Client: The target is a DUF3347 domain-containing protein from Roseivirga: MKTLAIMLLAALSWGSLLAQTTSEVFGQYVGLKNSLVDGDAKKSSVSASALLKSFETMTVVDDQKSRVSTIMVSLGKIKEEKKLEAQRAEFAKLSESFWQYLQGDQSFKEAHYYIYCPMKKWYWVSESNTIRNPFYGKQMLSCGKVELTGNN

The starting minibinder is: QDVDELFREARRVYNEILEALRSAGLDGEDAREFAQSLKKAYRQFVRQKREELAQANNEEDREEIREDIREFIRDLREAFREFMEDERRKAAQ

Modelled complex:
């Protein structure tokens, strides 16, 4: 009885500790997006650092390596940048690669939206079809239209 | 600086941008999408801030609304400047 329970607990703990999933980095990306919506450059840097570390420890399949490399470069720039405007510009670059990364993972089943801001000519990824533009701040500028919907 | 004065400035900047697009003869799809997005953003912003102003009960609330309008005005001007830079870049290609 005790031996079986120990093996079950170890198996559950092992699986949980080893799981670094697209769902987790998607949640971290959403957190970074929301910090930019709020106009919080310090929180954006912290969020970018955390997401960068997640990608650094992720096992990356060969056909995703270029996308992940591009993502990590942009996250490094956001992490180090003190100016909100510059963070937002790098976030736009990050977002194009991040969208392609999500499309390249057929196991990722969460709803996600590719949104275009005609005023910036930039894209971002959202967990919701509600427009919360990360390039213009917390005033909730409603510049945006859903271009694509994903749920693989 | 008075909240009503700030609303009037936001409207003036908004109208100046629309007039500048028309005067420059920018009528392609990018310019139409820019103007449409600008109009939607302006209408929603003004509606939201007038609602907030009607519910404001103290000077801290009113000052936050004033700062939000100032930031919106800056955002309008920056968006237009960047759009025109992109249009000039396209014309030079």
């Amino acid at each position: 009885m005790k031996t079986l329970a120990i093996m079950l607990l170890a198996a559950l703990s092992w699986g949980s500790l080893l799981a670094q999933t697209t769902s987790e980095v998607f949640g971290q990306y959403v957190g970074l997006k929301n910090s930019l919506v709020d106009g919080d450059a310090k929180k954006s840097s912290v969020s970018a650092s955390a997401l960068l570390k997640s990608f650094e420890t992720m096992t990356v399949v060969d056909d995703q390596k270029s996308r992940v490399s591009t993502i990590m470069v942009s996250l490094g720039k956001i992490k180090e940048e003190k100016k909100l405007e510059a963070q937002r510009a790098e976030f736009a670059k990050l977002s194009e690669s991040f969208w392609q990364y999500l499309q390249g993972d057929q196991s990722f089943k969460e709803a996600h939206y590719y949104i275009y801001c005609p005023m910036k000519k930039w894209y971002w990824v959202s967990e919701s079809n509600t427009i919360r533009n990360p390039f213009y701040g917390k005033q909730m500028l409603s510049c945006g239209k859903v271009e694509l919907t994903g749920n693989n | 600086q008075d909240v009503d004065e700030l609303f009037r400035e936001a409207r003036r900047v908004y109208n100046e941008i629309l007039e500048a697009l028309r005067s420059a003869g920018l009528d392609g799809e990018d310019a139409r999408e820019f103007a449409q997005s600008l109009k939607k953003a302006y209408r929603q912003f003004v509606r939201q801030k007038r609602e907030e102003l009607a519910q404001a009960n103290n000077e801290e609330d009113r000052e936050e609304i004033r700062e939000d309008i100032r930031e919106f005005i800056r955002d309008l001007r920056e968006a237009f400047r960047e759009f025109m830079e992109d249009e000039r870049r396209k014309a030079a290609q």

Consultant: Every structure and outcome here comes from prediction, and no affinity has been measured.

Client: The first design gives the binder Glu71Phe, Ala79Asp, Arg81Tyr and Glu82Ile, all in helix 3. Glu71 grazes target Gln139, Ala79 rests against target Tyr136, Arg81 has no stable partner, and Glu82 forms a salt bridge with target Lys120. What happens?

Consultant: The modelled interface deteriorates sharply, and the binder cannot be placed reliably. Putting a charge beside an aromatic ring and removing a salt bridge could both hurt. The starting design remains the parent.

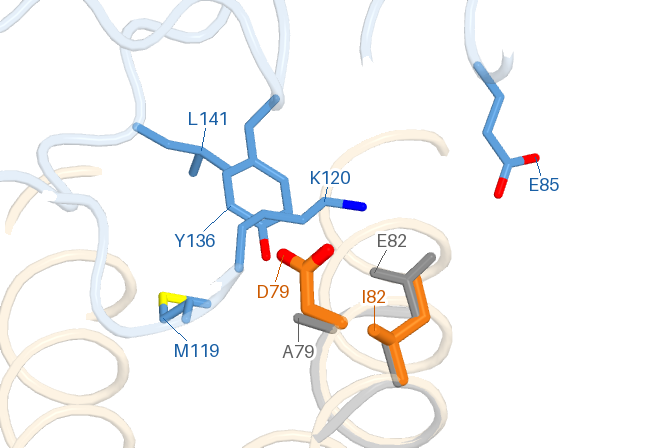
Ala79Asp and Glu82Ile overlaid on the parent's pose near target Tyr136 and Lys120, with old side chains gray, new ones orange and target residues blue. Dashes in these pictures mark polar contacts in a single prediction; some don't hold up in repeat predictions, and the text doesn't count them.

Client: What about Ser37Asp, Glu78Ser and Glu87Arg? Ser37, in helix 2, lies against target Pro118 and Met119. Glu78 makes no regular contact, and Glu87 pairs with target Lys121.

Consultant: The calculation strongly disfavors them and finds no dependable pose. Aspartate may suit that nonpolar patch poorly, while arginine could repel the target lysine.

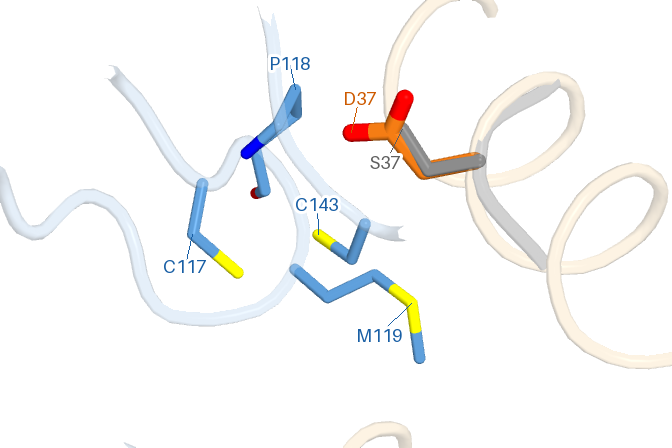
Ser37Asp overlaid on the parent's pose beside target Pro118 and Met119.

Client: And Phe34Gln with Phe45His? These helix 2 rings touch target Met119 and Gln139, respectively.

Consultant: The pair is computed to be very unfavorable, leaving the binder's position uncertain. Both replacements are more polar, so lost hydrophobic packing is a plausible cause.

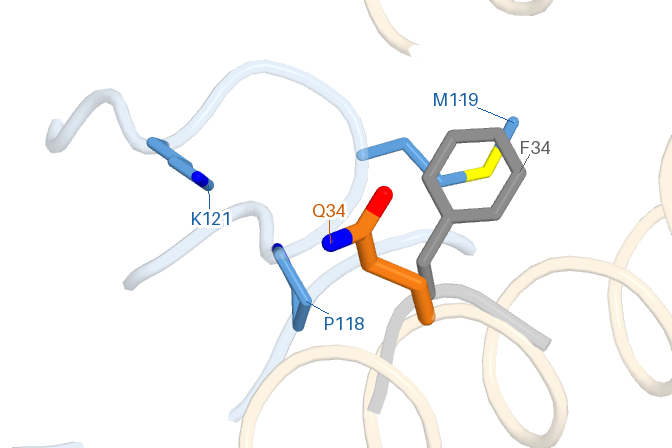
Phe34Gln overlaid on the parent's pose near target Met119.

Client: How does Ser37Val fare alone, where serine meets target Pro118 and Met119?

Consultant: The modelled interface deteriorates. Valine keeps target Pro118 but trades Met119 for Cys143. Binder Leu38 and Ala79 now touch that methionine, and binder Glu33 approaches the like-charged target Glu147. The branched side chain may be too bulky, shifting the helix.

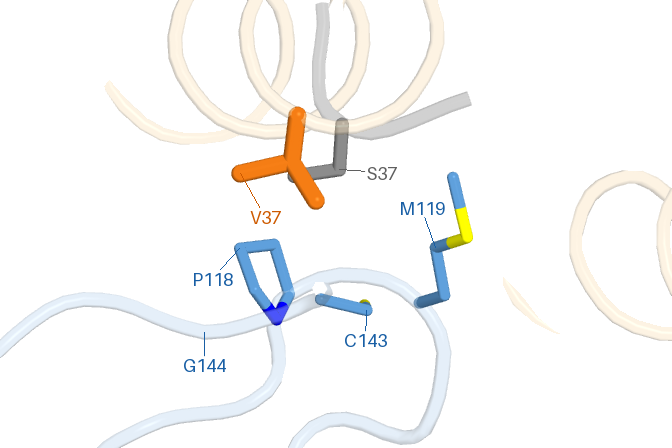
Ser37Val with target Pro118, Met119 and Cys143.

Client: Take Asp30Lys, Phe34Asn and Glu87Tyr. Both acids form salt bridges with target Lys121, and Phe34 covers target Met119.

Consultant: This design is heavily disfavored, with no trustworthy pose. The target lysine loses acidic partners and would face another lysine, while the methionine loses its aromatic cover. Either could explain the result.

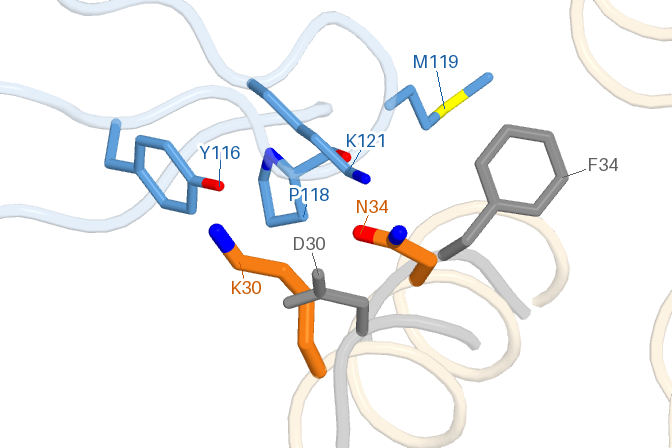
Asp30Lys and Phe34Asn overlaid on the parent's pose near target Lys121 and Met119.

Client: What of Leu26Phe, Glu33Asp, Phe45Trp and Leu76Ile? Loop residue Leu26 and helix 3's Leu76 have no lasting target contact. Glu33 touches target Pro118 and pairs with target Lys145, and Phe45 meets target Gln139.

Consultant: The modelled interface improves, making this the parent. Asp33 and Trp45 keep the old partners, and Phe26 stays out of contact. Binder Ile76 and Ala41 gain target Met140, and binder Leu38 gains target Met119. Better burial of the methionines may outweigh binder Lys49 nearing target Lys138, though no single substitution can be credited.

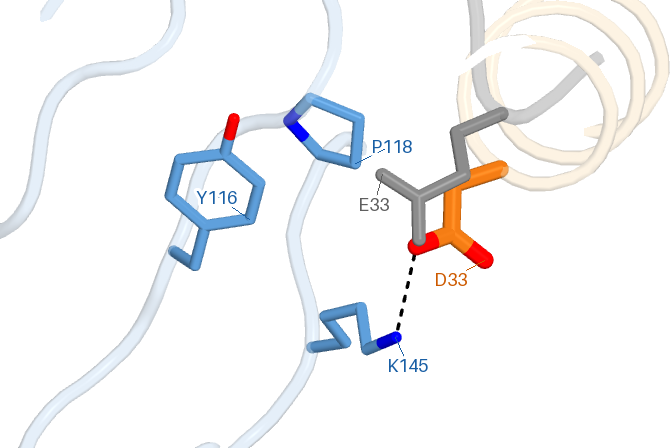
Glu33Asp with target Pro118 and Lys145.

Client: Next come Gln44Glu and Phe83Met. Gln44 hydrogen-bonds to target Ser142, and Phe83 leans on target Lys121.

Consultant: The calculation favors the pair, and both are carried forward. Glu44 keeps the hydrogen bond, perhaps as a stronger acceptor. Yet Met83 only brushes target Lys121, binder Glu87 loses its salt bridge there, and binder Ile76 loosens from target Met140. The contacts do not readily explain the gain.

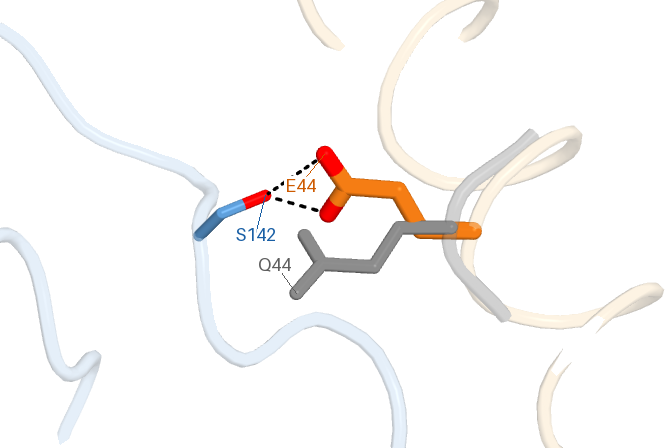
Gln44Glu with target Ser142.

Client: Consider Asp30Gly, Phe34His, Asp75Arg and Glu78Ala. In this parent, Asp30 skims target Lys121, Phe34 contacts target Met119, Asp75 adjoins target Tyr136, and Glu78 lies near the like-charged target Glu85.

Consultant: The modelled interface deteriorates greatly, and no reliable placement emerges. Histidine is a more polar cover for methionine, and glycine can weaken a helix. Any relief of repulsion at position 78 seems insufficient.

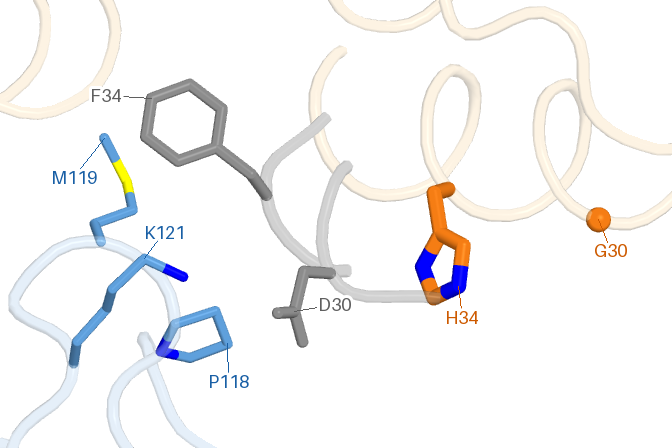
Phe34His and Asp30Gly overlaid on the parent's pose near target Met119 and Lys121.

Client: And Ser37Ala by itself, again facing target Pro118 and Met119?

Consultant: It is computed to be favorable and joins the parent. Alanine keeps both contacts, sheds a hydroxyl and suits a helix. Taken with the valine and aspartate designs, this suggests a tight site that prefers a small nonpolar group.

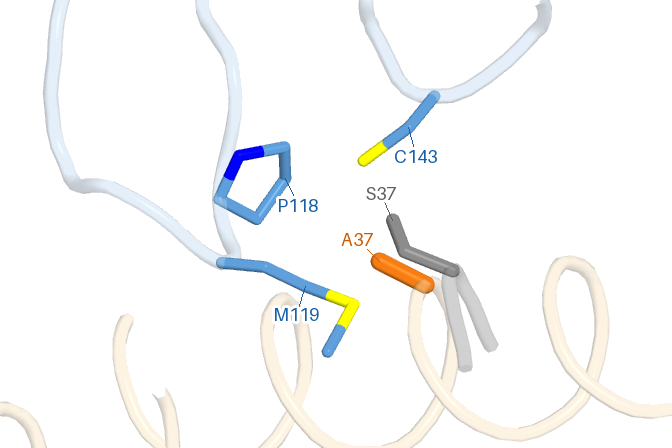
Ser37Ala with target Pro118 and Met119.

Client: What follows from Asp30Ala, Glu71Arg and Ala79Leu? Asp30 now pairs with target Lys121, Glu71 lies along target Gln139, and Ala79 touches target Met119.

Consultant: The calculation disfavors this by a wide margin, and the pose is uncertain. A salt bridge is removed, and leucine may crowd a space that fits alanine. Their separate effects are unknown.

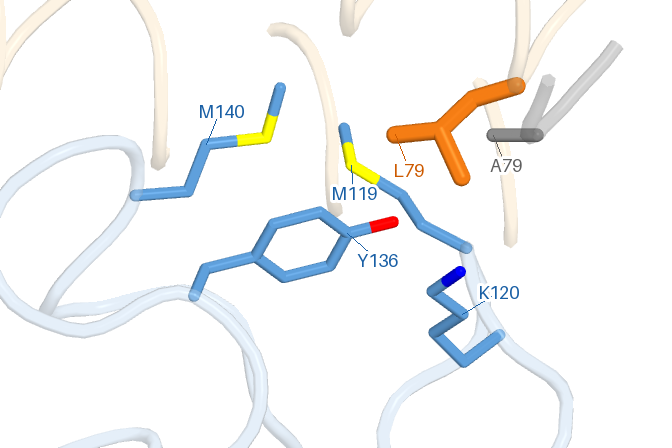
Ala79Leu near target Met119 and Tyr136.

Client: Suppose we take Phe34His, Glu71Asp, Glu78Met and Asp86Glu. On the target, Phe34 meets Met119, Glu71 meets Gln139, Glu78 grazes Lys120, and Asp86 forms a salt bridge with Lys121.

Consultant: The set is computed to be highly unfavorable, without a credible pose. The substitutions at 71 and 86 preserve charge, so suspicion falls on position 34. Every polar replacement there accompanies a large decline, although always alongside other substitutions.

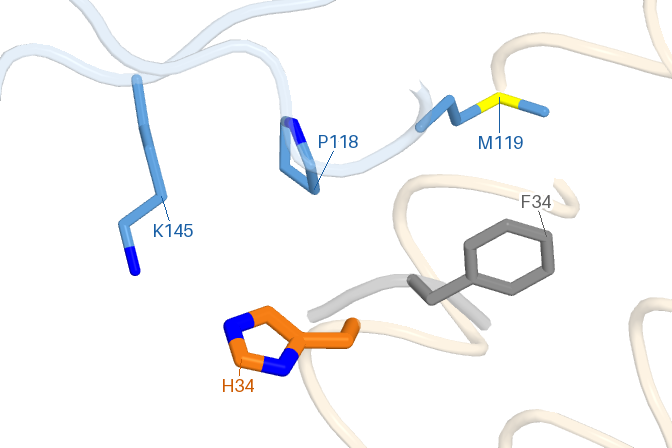
Phe34His overlaid on the parent's pose near target Pro118 and Met119.

Client: How about Gln48Lys, Asp75Leu and Phe80Gly? Asp75 sits against target Tyr136, while the other two have no consistent target contact.

Consultant: Here the modelled interface improves, and this design becomes the parent. Leu75 reaches both target Tyr136 and Gln139, Lys48 just touches target Lys138, and Gly80 makes no contact. Binder Arg74 gains a salt bridge with target Glu85, while binder Ala79 leaves target Met119. Leucine probably suits the tyrosine ring better than aspartate does, but its contribution is not isolated.

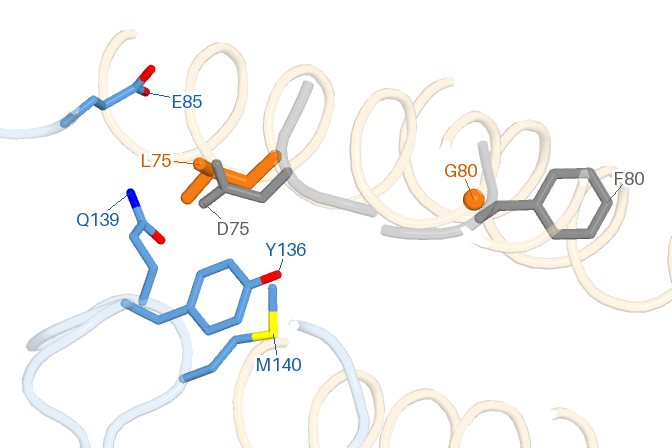
Asp75Leu and Phe80Gly, with target Glu85, Tyr136 and Gln139.

Client: What do Arg74Ala and Ile76Leu do? Arg74 holds that bridge to target Glu85, and Ile76 lightly touches target Met119 and Met140.

Consultant: They are strongly disfavored by the calculation. Ala74 has no partner, and Leu76 only skims target Met140. Binder Lys40 loses a hydrogen bond to target Ser142, though binder Glu71 gains one to target Gln139. The missing salt bridge is a likely contributor, and the altered shape at 76 may matter too.

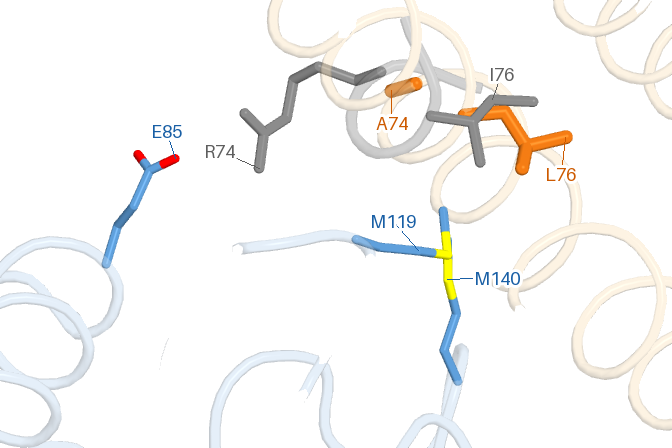
Ile76Leu and Arg74Ala with target Glu85, Met119 and Met140.

Client: And Ala41Met, Leu75Ile, Glu78Ser and Glu82Gln? On the target, Ala41 contacts Met140, Leu75 covers Tyr136 and Gln139, Glu78 is near Glu85, and Glu82 brushes Lys120.

Consultant: The combination is computed to be unfavorable. Met41 extends to target Ser142 and Cys143, Ile75 keeps leucine's partners, and Ser78 and Gln82 make no regular contact. Binder Asp33 slips off target Pro118, and binder Arg74 loses its bridge. The larger residue at 41 may displace the binder, offsetting the easing of like-charge encounters at binder positions 78 and 90.

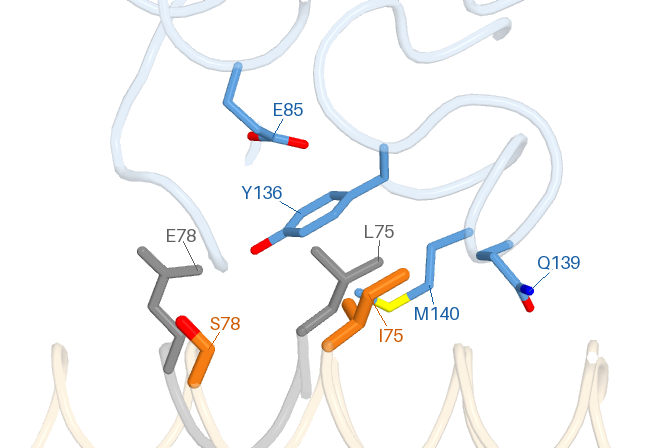
Leu75Ile and Glu78Ser with target Glu85, Tyr136 and Gln139.

Client: What about Arg50Leu in helix 2 and Asp61Glu in helix 3? Neither original residue keeps contact with the target.

Consultant: The modelled interface is essentially unchanged, so the parent stays. Neither replacement engages the target, which probably explains the indifference.

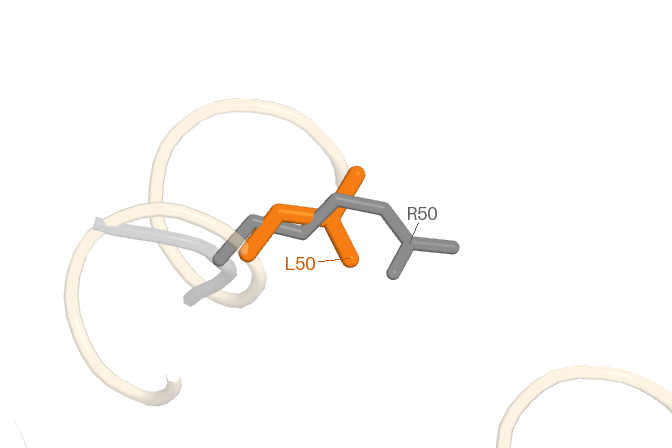
Arg50Leu, with no target residue close enough to draw.

Client: Which design comes out best overall?

Consultant: The one carrying Leu26Phe, Glu33Asp, Ser37Ala, Gln44Glu, Phe45Trp, Gln48Lys, Asp75Leu, Leu76Ile, Phe80Gly and Phe83Met. Its interface is confidently predicted and greatly favored over the starting one.

Its sequence is: QDVDELFREARRVYNEILEALRSAGFDGEDARDFAQALKKAYREWVRKKREELAQANNEEDREEIREDIREFIRLIREAGREMMEDERRKAAQ

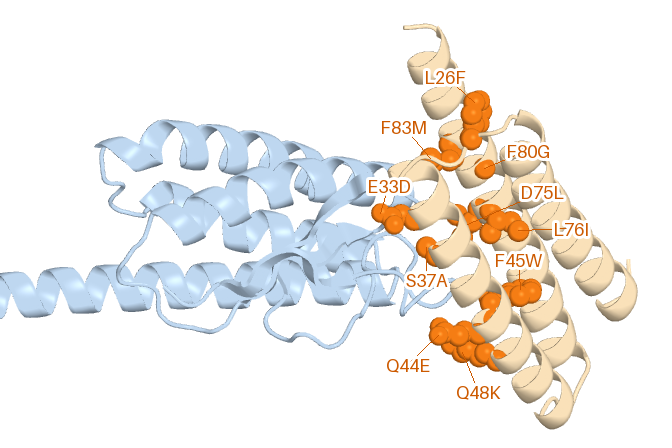
The final complex, with the target pale blue, the binder pale orange and side chains that differ from the start as orange spheres.

Client: So what does this target want from a binder?

Consultant: The predictions favor nonpolar cover for the target's loops from helices 2 and 3. Binder Phe34, Ala37 and Leu38 surround target Met119, and binder Ala41 and Phe72 meet target Met140. Binder Leu75 lies across target Tyr136 and Gln139, and binder Trp45 both touches and hydrogen-bonds to that glutamine.

Around this core, they favor complementary polar groups: binder acids at 30 and 86 for target Lys121, at 33 for target Lys145 and at 68 for target Lys138. Binder Arg74 pairs with target Glu85, and binder Lys40 and Glu44 hydrogen-bond to target Ser142.

They disfavor polar replacements at binder position 34, bulk or charge at 37 and 79, a long side chain at 41, and loss of the charges at 30 and 74. Only the preference for alanine over serine and valine at 37 rests on single substitutions. The rest is inferred from contacts and combined changes.